Mutational analysis of a nanobody designed against acylphosphatase

The target was an acylphosphatase from Roseobacteraceae: MTRPIATEARIRGRVQGVAFRAWTQAQAEKQELRGWVTNNPDGSVSALFVGPKAIVDDMVAQLWGGPGAAVVEDVAAREVDIPAELPEVFMILR

The starting binder was a nanobody, numbered here sequentially along its chain: DVQLVESGGGLVQPGGSLRLSCAASESVSIGNVMAWYRQGPGEQRELVAVINRGGKTRYADSVKGRFTISRDNAKNMVYLLMSNLRPEDTAVYYCNRVSSDPWGQGTQVTVSS

The two are predicted to dock like this:
Amino acid sequence: MTRPIATEARIRGRVQGVAFRAWTQAQAEKQELRGWVTNNPDGSVSALFVGPKAIVDDMVAQLWGGPGAAVVEDVAAREVDIPAELPEVFMILR
Amino acid sequence: DVQLVESGGGLVQPGGSLRLSCAASESVSIGNVMAWYRQGPGEQRELVAVINRGGKTRYADSVKGRFTISRDNAKNMVYLLMSNLRPEDTAVYYCNRVSSDPWGQGTQVTVSS
Repeated sequence: MTRPIATEARIRGRVQGVAFRAWTQAQAEKQELRGWVTNNPDGSVSALFVGPKAIVDDMVAQLWGGPGAAVVEDVAAREVDIPAELPEVFMILR
Repeated sequence: DVQLVESGGGLVQPGGSLRLSCAASESVSIGNVMAWYRQGPGEQRELVAVINRGGKTRYADSVKGRFTISRDNAKNMVYLLMSNLRPEDTAVYYCNRVSSDPWGQGTQVTVSS
């Protein structure tokens, strides 16, 4: 049994106003990951993914593509502590 | 279904170089994200390198500075140039459209002194 990890990612590029958050939620739900995604005031997107390492790594790799209208220039990711409170589903945050 | 065929593996001495190739079928576009993975003996598959349609790349820390992923849109190909190879790079190497299933047969790379 693989111990879950948590990875926080920041996505830069043309990533707001292109359905990036909805796309991220859909991909994370397909892979049964927990976490969240949100727009940042500076135009970037932040996300947290919690689940098995291999699945989280694949999800972070997918962020380099995004939905069709997105133009992803960078994905910065780091492992973080798993939050004490985490919804059972993947959420879009305001 | 996408069929991806890996090639270019072989036996090489430490410090050597290899270039791996990944061919996608004509009926399937190269994905927005293409990646190389590897799986060593008794190990779990690990992500090695990623390239998106805009040519931006990311590498695992263990290969950064030694491996280069690239893509050739005209030929529907993805490559992994491996330099300064080490015994710990020994693995079967796979290319994939991240989260795509199934995996191809892979190509064996063996780095042995």

All structures and binding effects described here were predicted by computation, and none was measured.

Trial 1. A variant carrying valine 50 to tyrosine and threonine 57 to valine, both in CDR2, was set against the starting parent, and its predicted binding was far inferior. Val50 had rested against the target's Trp64, which Thr57 only grazed. The variant could not be placed reliably on the target. A bulky tyrosine may have crowded Trp64, but the two mutations were not separated.

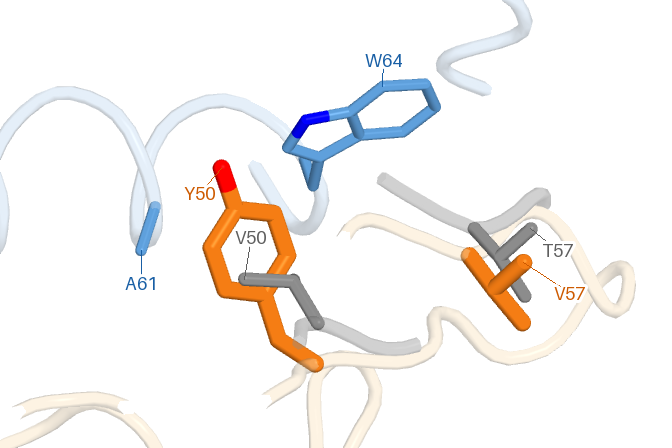
Valine 50 to tyrosine and threonine 57 to valine near target Ala61 and Trp64, with old side chains gray, new ones orange and target residues blue. In every panel, a dashed line is a polar contact in that particular model; the discussion ignores those that don't recur across predictions.

Trial 2. With asparagine 52 to phenylalanine in CDR2 and valine 98 to threonine in CDR3, expected affinity fell sharply. Asn52 had lain against target Trp64 and hydrogen-bonded to the backbone of Trp64 and Val72, while Val98 had packed against target Asp58, Ala61 and Gln62. No dependable complex emerged. Either the large ring or the added hydroxyl might have disturbed the fit.

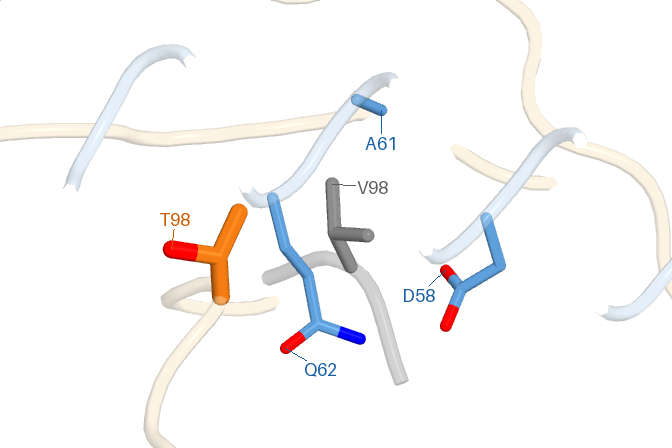
Valine 98 to threonine beside target Asp58, Ala61 and Gln62.

Trial 3. The model suggested that arginine 53 to tyrosine, in CDR2, left affinity lower than before. The arginine had only brushed target Gly68, and the tyrosine made no lasting contact. So small a change in contacts did not explain the loss.

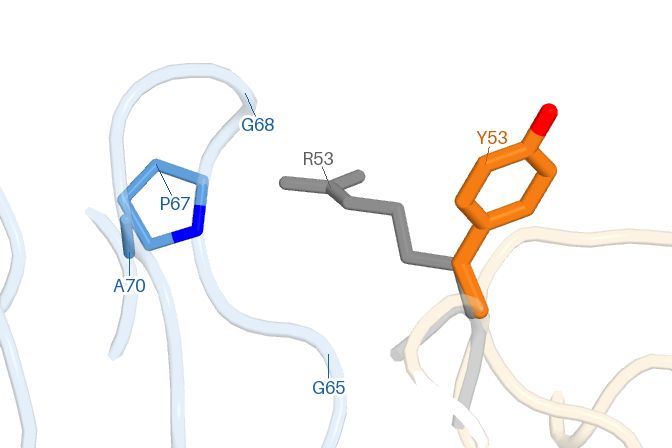
Arginine 53 to tyrosine near target Gly65, Pro67, Gly68 and Ala70.

Trial 4. Lysine 56 to glycine in CDR2, with serine 99 to alanine in CDR3, gave predicted binding superior to the parent's. Lys56 had leaned on target Trp64 and formed a salt bridge with Glu73, whereas glycine scarcely reached Trp64. Ala99 settled against target Gln62, which the serine had only skimmed. Binder Val50 also gained contact with target Ala61, and binder Arg58 now hydrogen-bonded to the backbone of Ala77. A closer fit elsewhere may have outweighed the lost salt bridge. The double mutant became the parent.

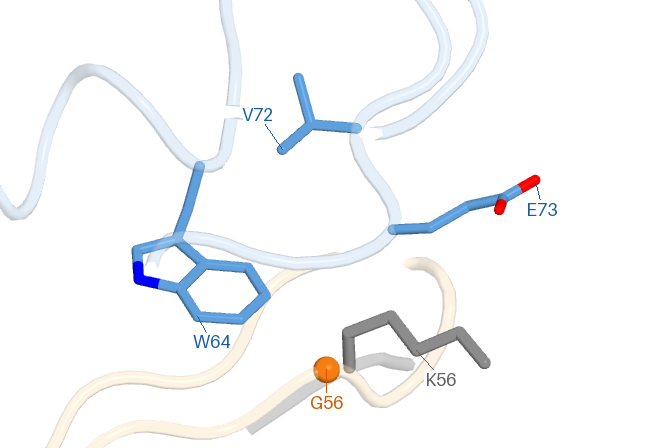
Lysine 56 to glycine near target Trp64, Val72 and Glu73.

Trial 5. With serine 29 to alanine in CDR1 and glycine 54 to arginine in CDR2, expected affinity stayed about level. Position 29 made no sustained contact in either form. Arg54 reached target Val71, which the glycine had not, but this brought no evident net benefit, and the parent was kept.

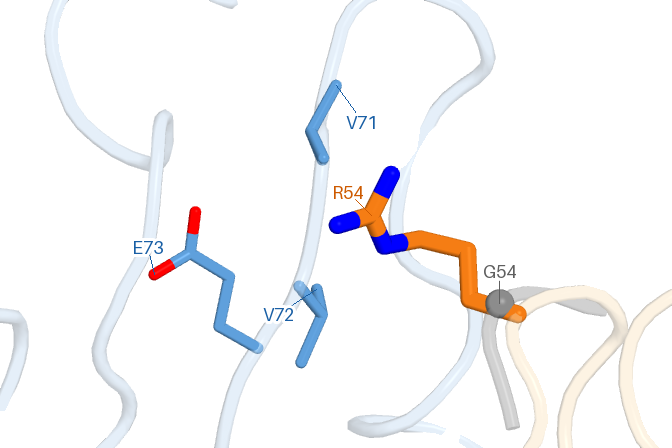
Glycine 54 to arginine near target Val71, Val72 and Glu73.

Trial 6. According to the model, arginine 58 to glutamine, in CDR2, raised affinity. The arginine had lain against target Trp64 and Ala77 and hydrogen-bonded to the Ala77 backbone. Glutamine gave up Ala77 but both packed against Trp64 and hydrogen-bonded to it. A shorter, neutral amide apparently suited the edge of this tryptophan better than a long, charged side chain. The mutation was carried forward.

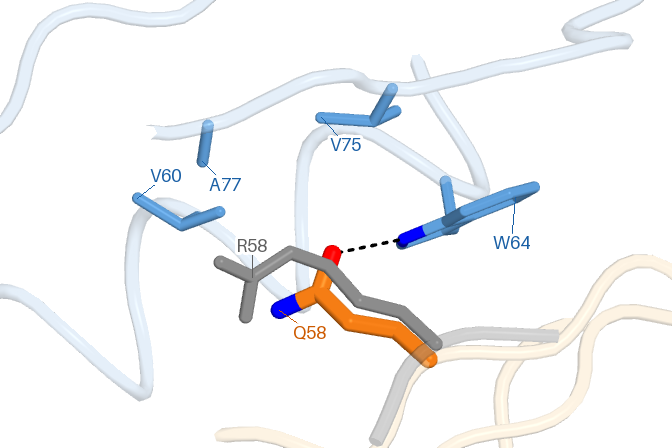
Arginine 58 to glutamine among target Val60, Trp64, Val75 and Ala77.

Trial 7. The variant with asparagine 52 to glycine was compared with the parent, and their predicted binding was much the same. Glycine lost the hydrogen bonds to the backbone of target Trp64 and Val72 and kept only a glancing contact with Trp64. Those bonds seemed to add little overall, perhaps because they merely replaced bonds to water. The parent retained Asn52.

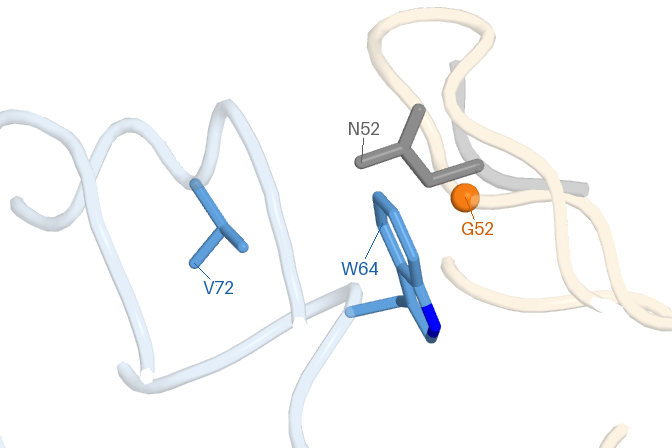
Asparagine 52 to glycine beside target Trp64 and Val72.

Trial 8. After asparagine 32 to proline, in CDR1, expected affinity hardly moved. In this parent Asn32 only just reached target Gly65, and proline held no steady contact at all. The position appeared peripheral enough to tolerate even a rigid residue. The mutation was not adopted.

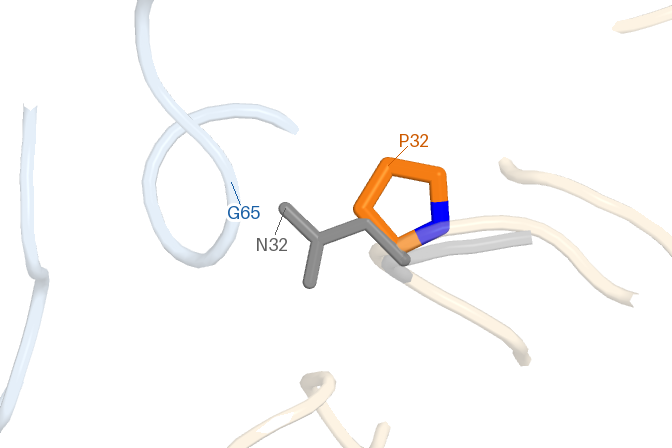
Asparagine 32 to proline near target Gly65.

Trial 9. The model indicated that valine 33 to arginine in CDR1, with valine 50 to lysine, left affinity far lower. Both valines had packed against target Trp64, and Val50 against Ala61 as well. No convincing binding arrangement was found. Two long, positively charged side chains were probably hard to bury against this nonpolar patch, although their separate costs were unknown.

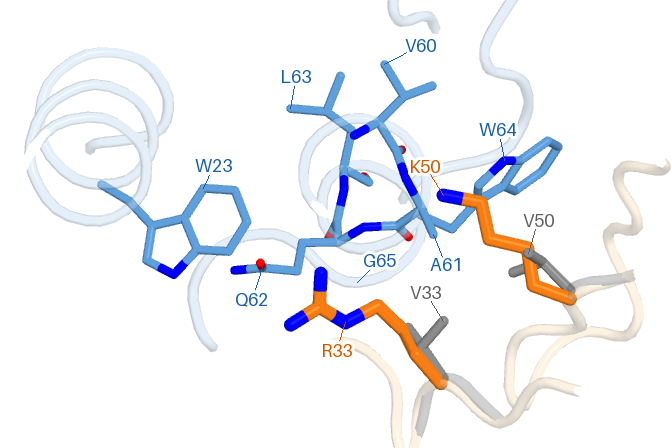
Valine 33 to arginine and valine 50 to lysine, overlaid on the parent's pose, near target Ala61, Trp64 and Gly65.

Trial 10. Valine 33 to serine, combined with asparagine 52 to proline, gave predicted binding far inferior to the parent's. Both original residues had flanked target Trp64, and the variant's position on the target was uncertain. Serine offered less nonpolar surface than valine, and proline could have distorted CDR2. Since glycine had been tolerated at 52, losing the asparagine's hydrogen bonds was unlikely to be the whole cause.

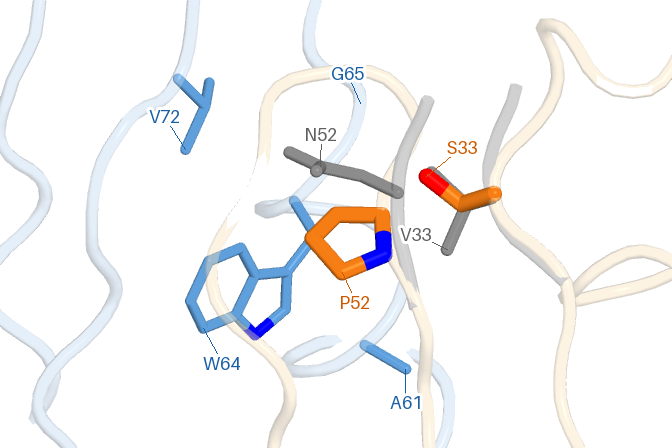
Valine 33 to serine and asparagine 52 to proline, overlaid on the parent's pose, near target Ala61, Trp64, Gly65 and Val72.

Trial 11. With valine 33 to alanine alone, expected affinity decreased. Alanine still met target Trp64, but the contacts around it shifted: binder Leu47, in the framework, gained target Ala61, while binder Val98 lost target Asp58. Valine's two extra carbons probably filled space beside the tryptophan and helped seat the nanobody, so Val33 stayed.

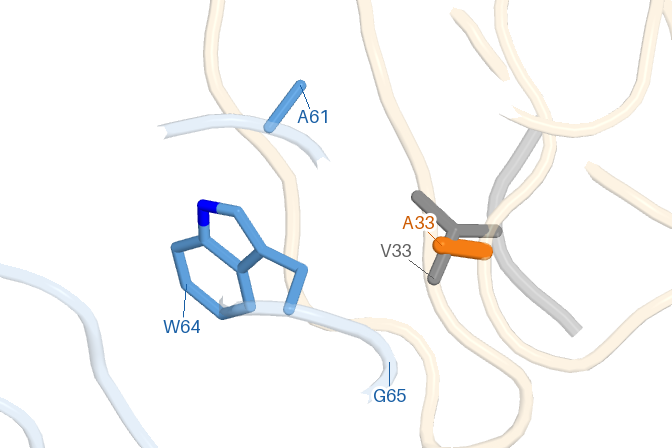
Valine 33 to alanine beside target Ala61, Trp64 and Gly65.

Trial 12. The model suggested that asparagine 52 to aspartate lowered affinity greatly. The asparagine's bonds to the backbone of target Trp64 and Val72 gave way to a complex that could not be modelled with confidence. Aspartate has nearly the same shape, but its charged carboxylate cannot donate hydrogen bonds. Set beside the glycine result, this implied that a negative charge close to backbone carbonyls cost much more than an empty space.

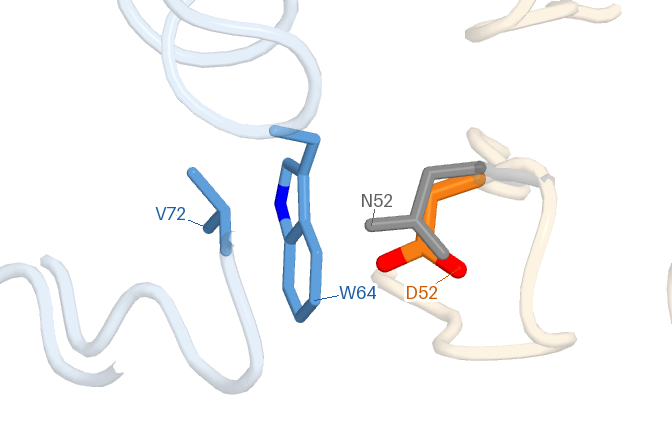
Asparagine 52 to aspartate, overlaid on the parent's pose, beside target Trp64 and Val72.

Trial 13. A variant with alanine 99 to arginine and aspartate 101 to glutamate, both in CDR3, surpassed the parent in predicted binding. Ala99 had touched only target Gln62. Arginine packed against target Gln31, Asp58 and Gln62, hydrogen-bonded to Gln31 and formed a salt bridge with Asp58. Position 101 made no consistent contact before or after, so the arginine was the likelier source of the gain, though it was not tested alone. Both mutations entered the parent.

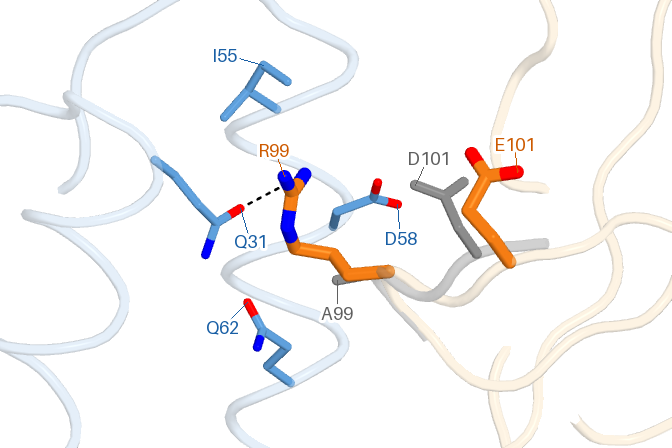
Alanine 99 to arginine and aspartate 101 to glutamate, shown with target Gln31, Ile55, Asp58 and Gln62.

Trial 14. With asparagine 52 to proline and glycine 56 to alanine, expected affinity dropped steeply. Asn52 had bonded to the target backbone, Gly56 had lightly touched target Trp64, and the variant found no reliable placement. Both mutations restricted the CDR2 backbone. The resemblance to trial 10 cast suspicion on proline without isolating its effect.

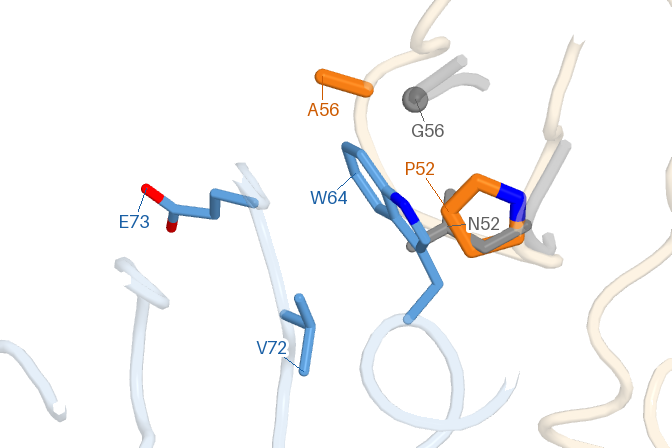
Asparagine 52 to proline and glycine 56 to alanine near target Trp64, Val72 and Glu73.

Trial 15. In the model, valine 50 to alanine together with asparagine 52 to leucine left affinity far below the parent's. Val50 had covered target Ala61 and Trp64, with Asn52 also against Trp64, and no trustworthy complex remained. Alanine may have opened a cavity, while leucine may have covered polar backbone groups of the target without bonding to them.

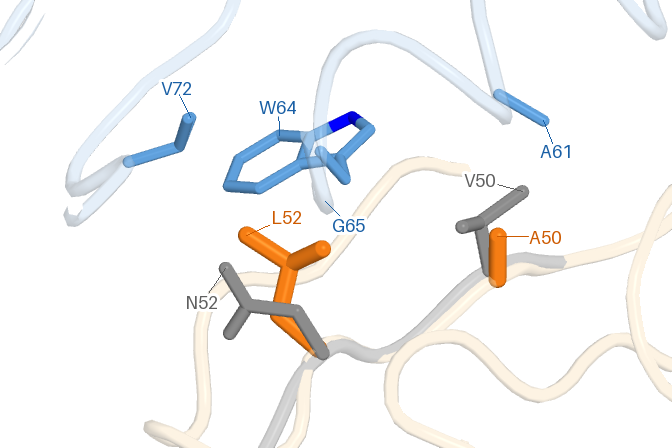
Valine 50 to alanine and asparagine 52 to leucine, overlaid on the parent's pose, near target Ala61, Trp64, Gly65 and Val72.

Trial 16. The variant with valine 33 to leucine and arginine 99 to tryptophan was far inferior to the parent in predicted binding. Leu33 extended beyond target Trp64 to Gln62 and Gly65. Trp99 lay against target Asp58 and Gln62 and hydrogen-bonded to the Asp58 backbone, but lost the salt bridge and Gln31. Elsewhere, binder Tyr37 lost its hydrogen bond to target Asp58, binder Leu47 left Asp57, and binder Val50 left Ala61. The added bulk may have levered the nanobody away from the target helix.

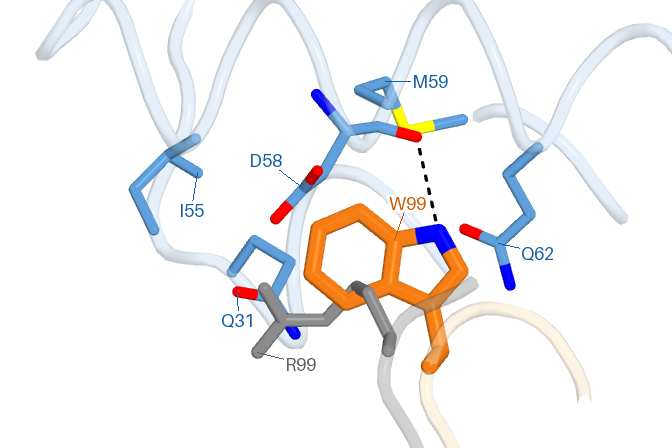
Arginine 99 to tryptophan among target Gln31, Ile55, Asp58, Met59 and Gln62.

Trial 17. With asparagine 32 to valine and arginine 99 to alanine, expected affinity declined. Valine, like asparagine, merely grazed target Gly65. Alanine kept target Gln62 but surrendered Gln31 and the Asp58 salt bridge. Because position 32 had already tolerated proline, the loss most plausibly came from removing the arginine.

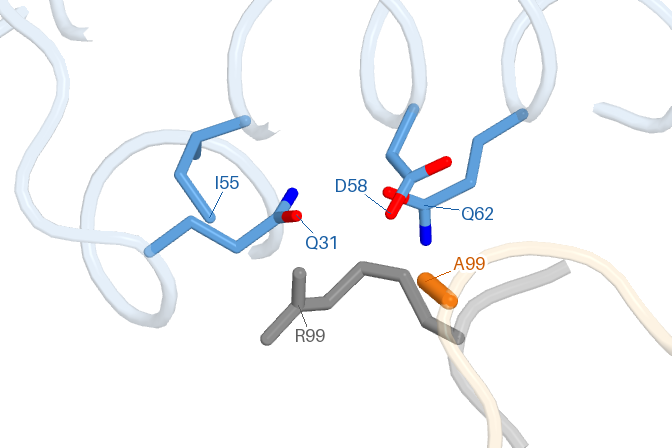
Arginine 99 to alanine near target Gln31, Ile55, Asp58 and Gln62.

Trial 18. The model indicated that valine 50 to isoleucine, with arginine 99 to serine, left affinity much lower. Isoleucine kept the contacts with target Ala61 and Trp64. Serine hydrogen-bonded to target Asp58 and Gln62 but neither supplied a charge nor reached Gln31. Binder Tyr37 and Val98 lost their hold on target Asp58, as did Leu47 on Asp57. The missing salt bridge, the extra carbon at 50, or both may have unseated this side of the interface.

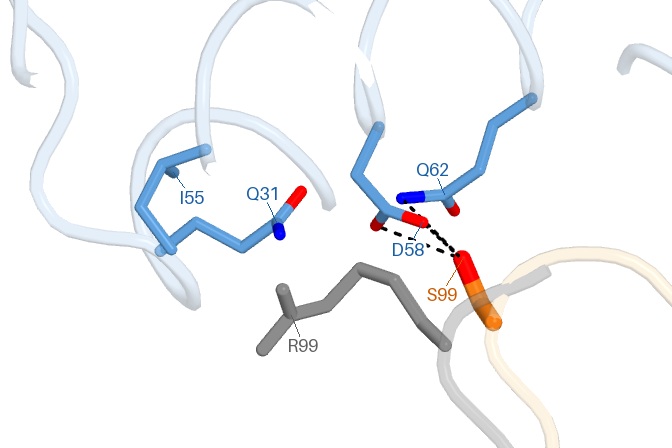
Arginine 99 to serine near target Gln31, Ile55, Asp58 and Gln62.

The best design overall was the parent formed in trial 13, which carried lysine 56 to glycine, arginine 58 to glutamine, serine 99 to arginine (by way of alanine) and aspartate 101 to glutamate. Its interface was modelled with confidence, and its predicted binding was far better than that of the starting nanobody.

Its sequence was: DVQLVESGGGLVQPGGSLRLSCAASESVSIGNVMAWYRQGPGEQRELVAVINRGGGTQYADSVKGRFTISRDNAKNMVYLLMSNLRPEDTAVYYCNRVRSEPWGQGTQVTVSS

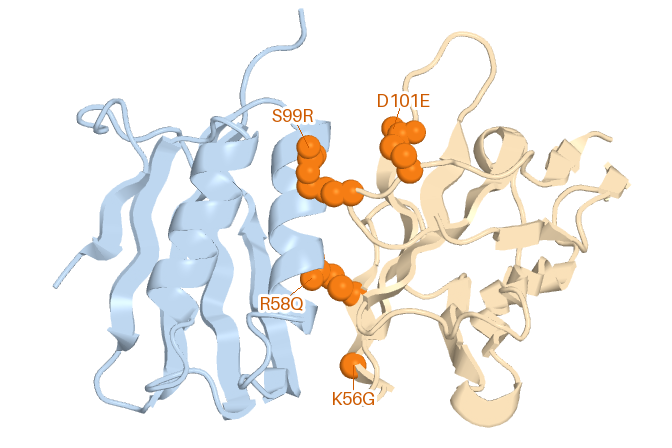
The whole final complex, with the target pale blue, the binder pale orange and side chains that differ from the start as orange spheres.

The predictions favored a binder that enclosed target Trp64 and neighboring Ala61 with compact nonpolar side chains, valine at 33 and 50, and added a neutral hydrogen-bonding glutamine at 58. Binder position 52 accepted asparagine or glycine, and glycine at 56 showed that a salt bridge to target Glu73 was dispensable. Along the same target helix, they favored a long, positive arginine at 99 to pair with Asp58 and reach Gln31 and Gln62, supported by binder Val98 and by framework Tyr37 and Leu47 against target Asp58 and Asp57, respectively. They disfavored aspartate at 52, alanine at 33 and tyrosine at 53. On the weaker evidence of paired mutations, they also argued against bulky or charged residues at 33 and 50, proline or large nonpolar residues at 52, and replacing Arg99.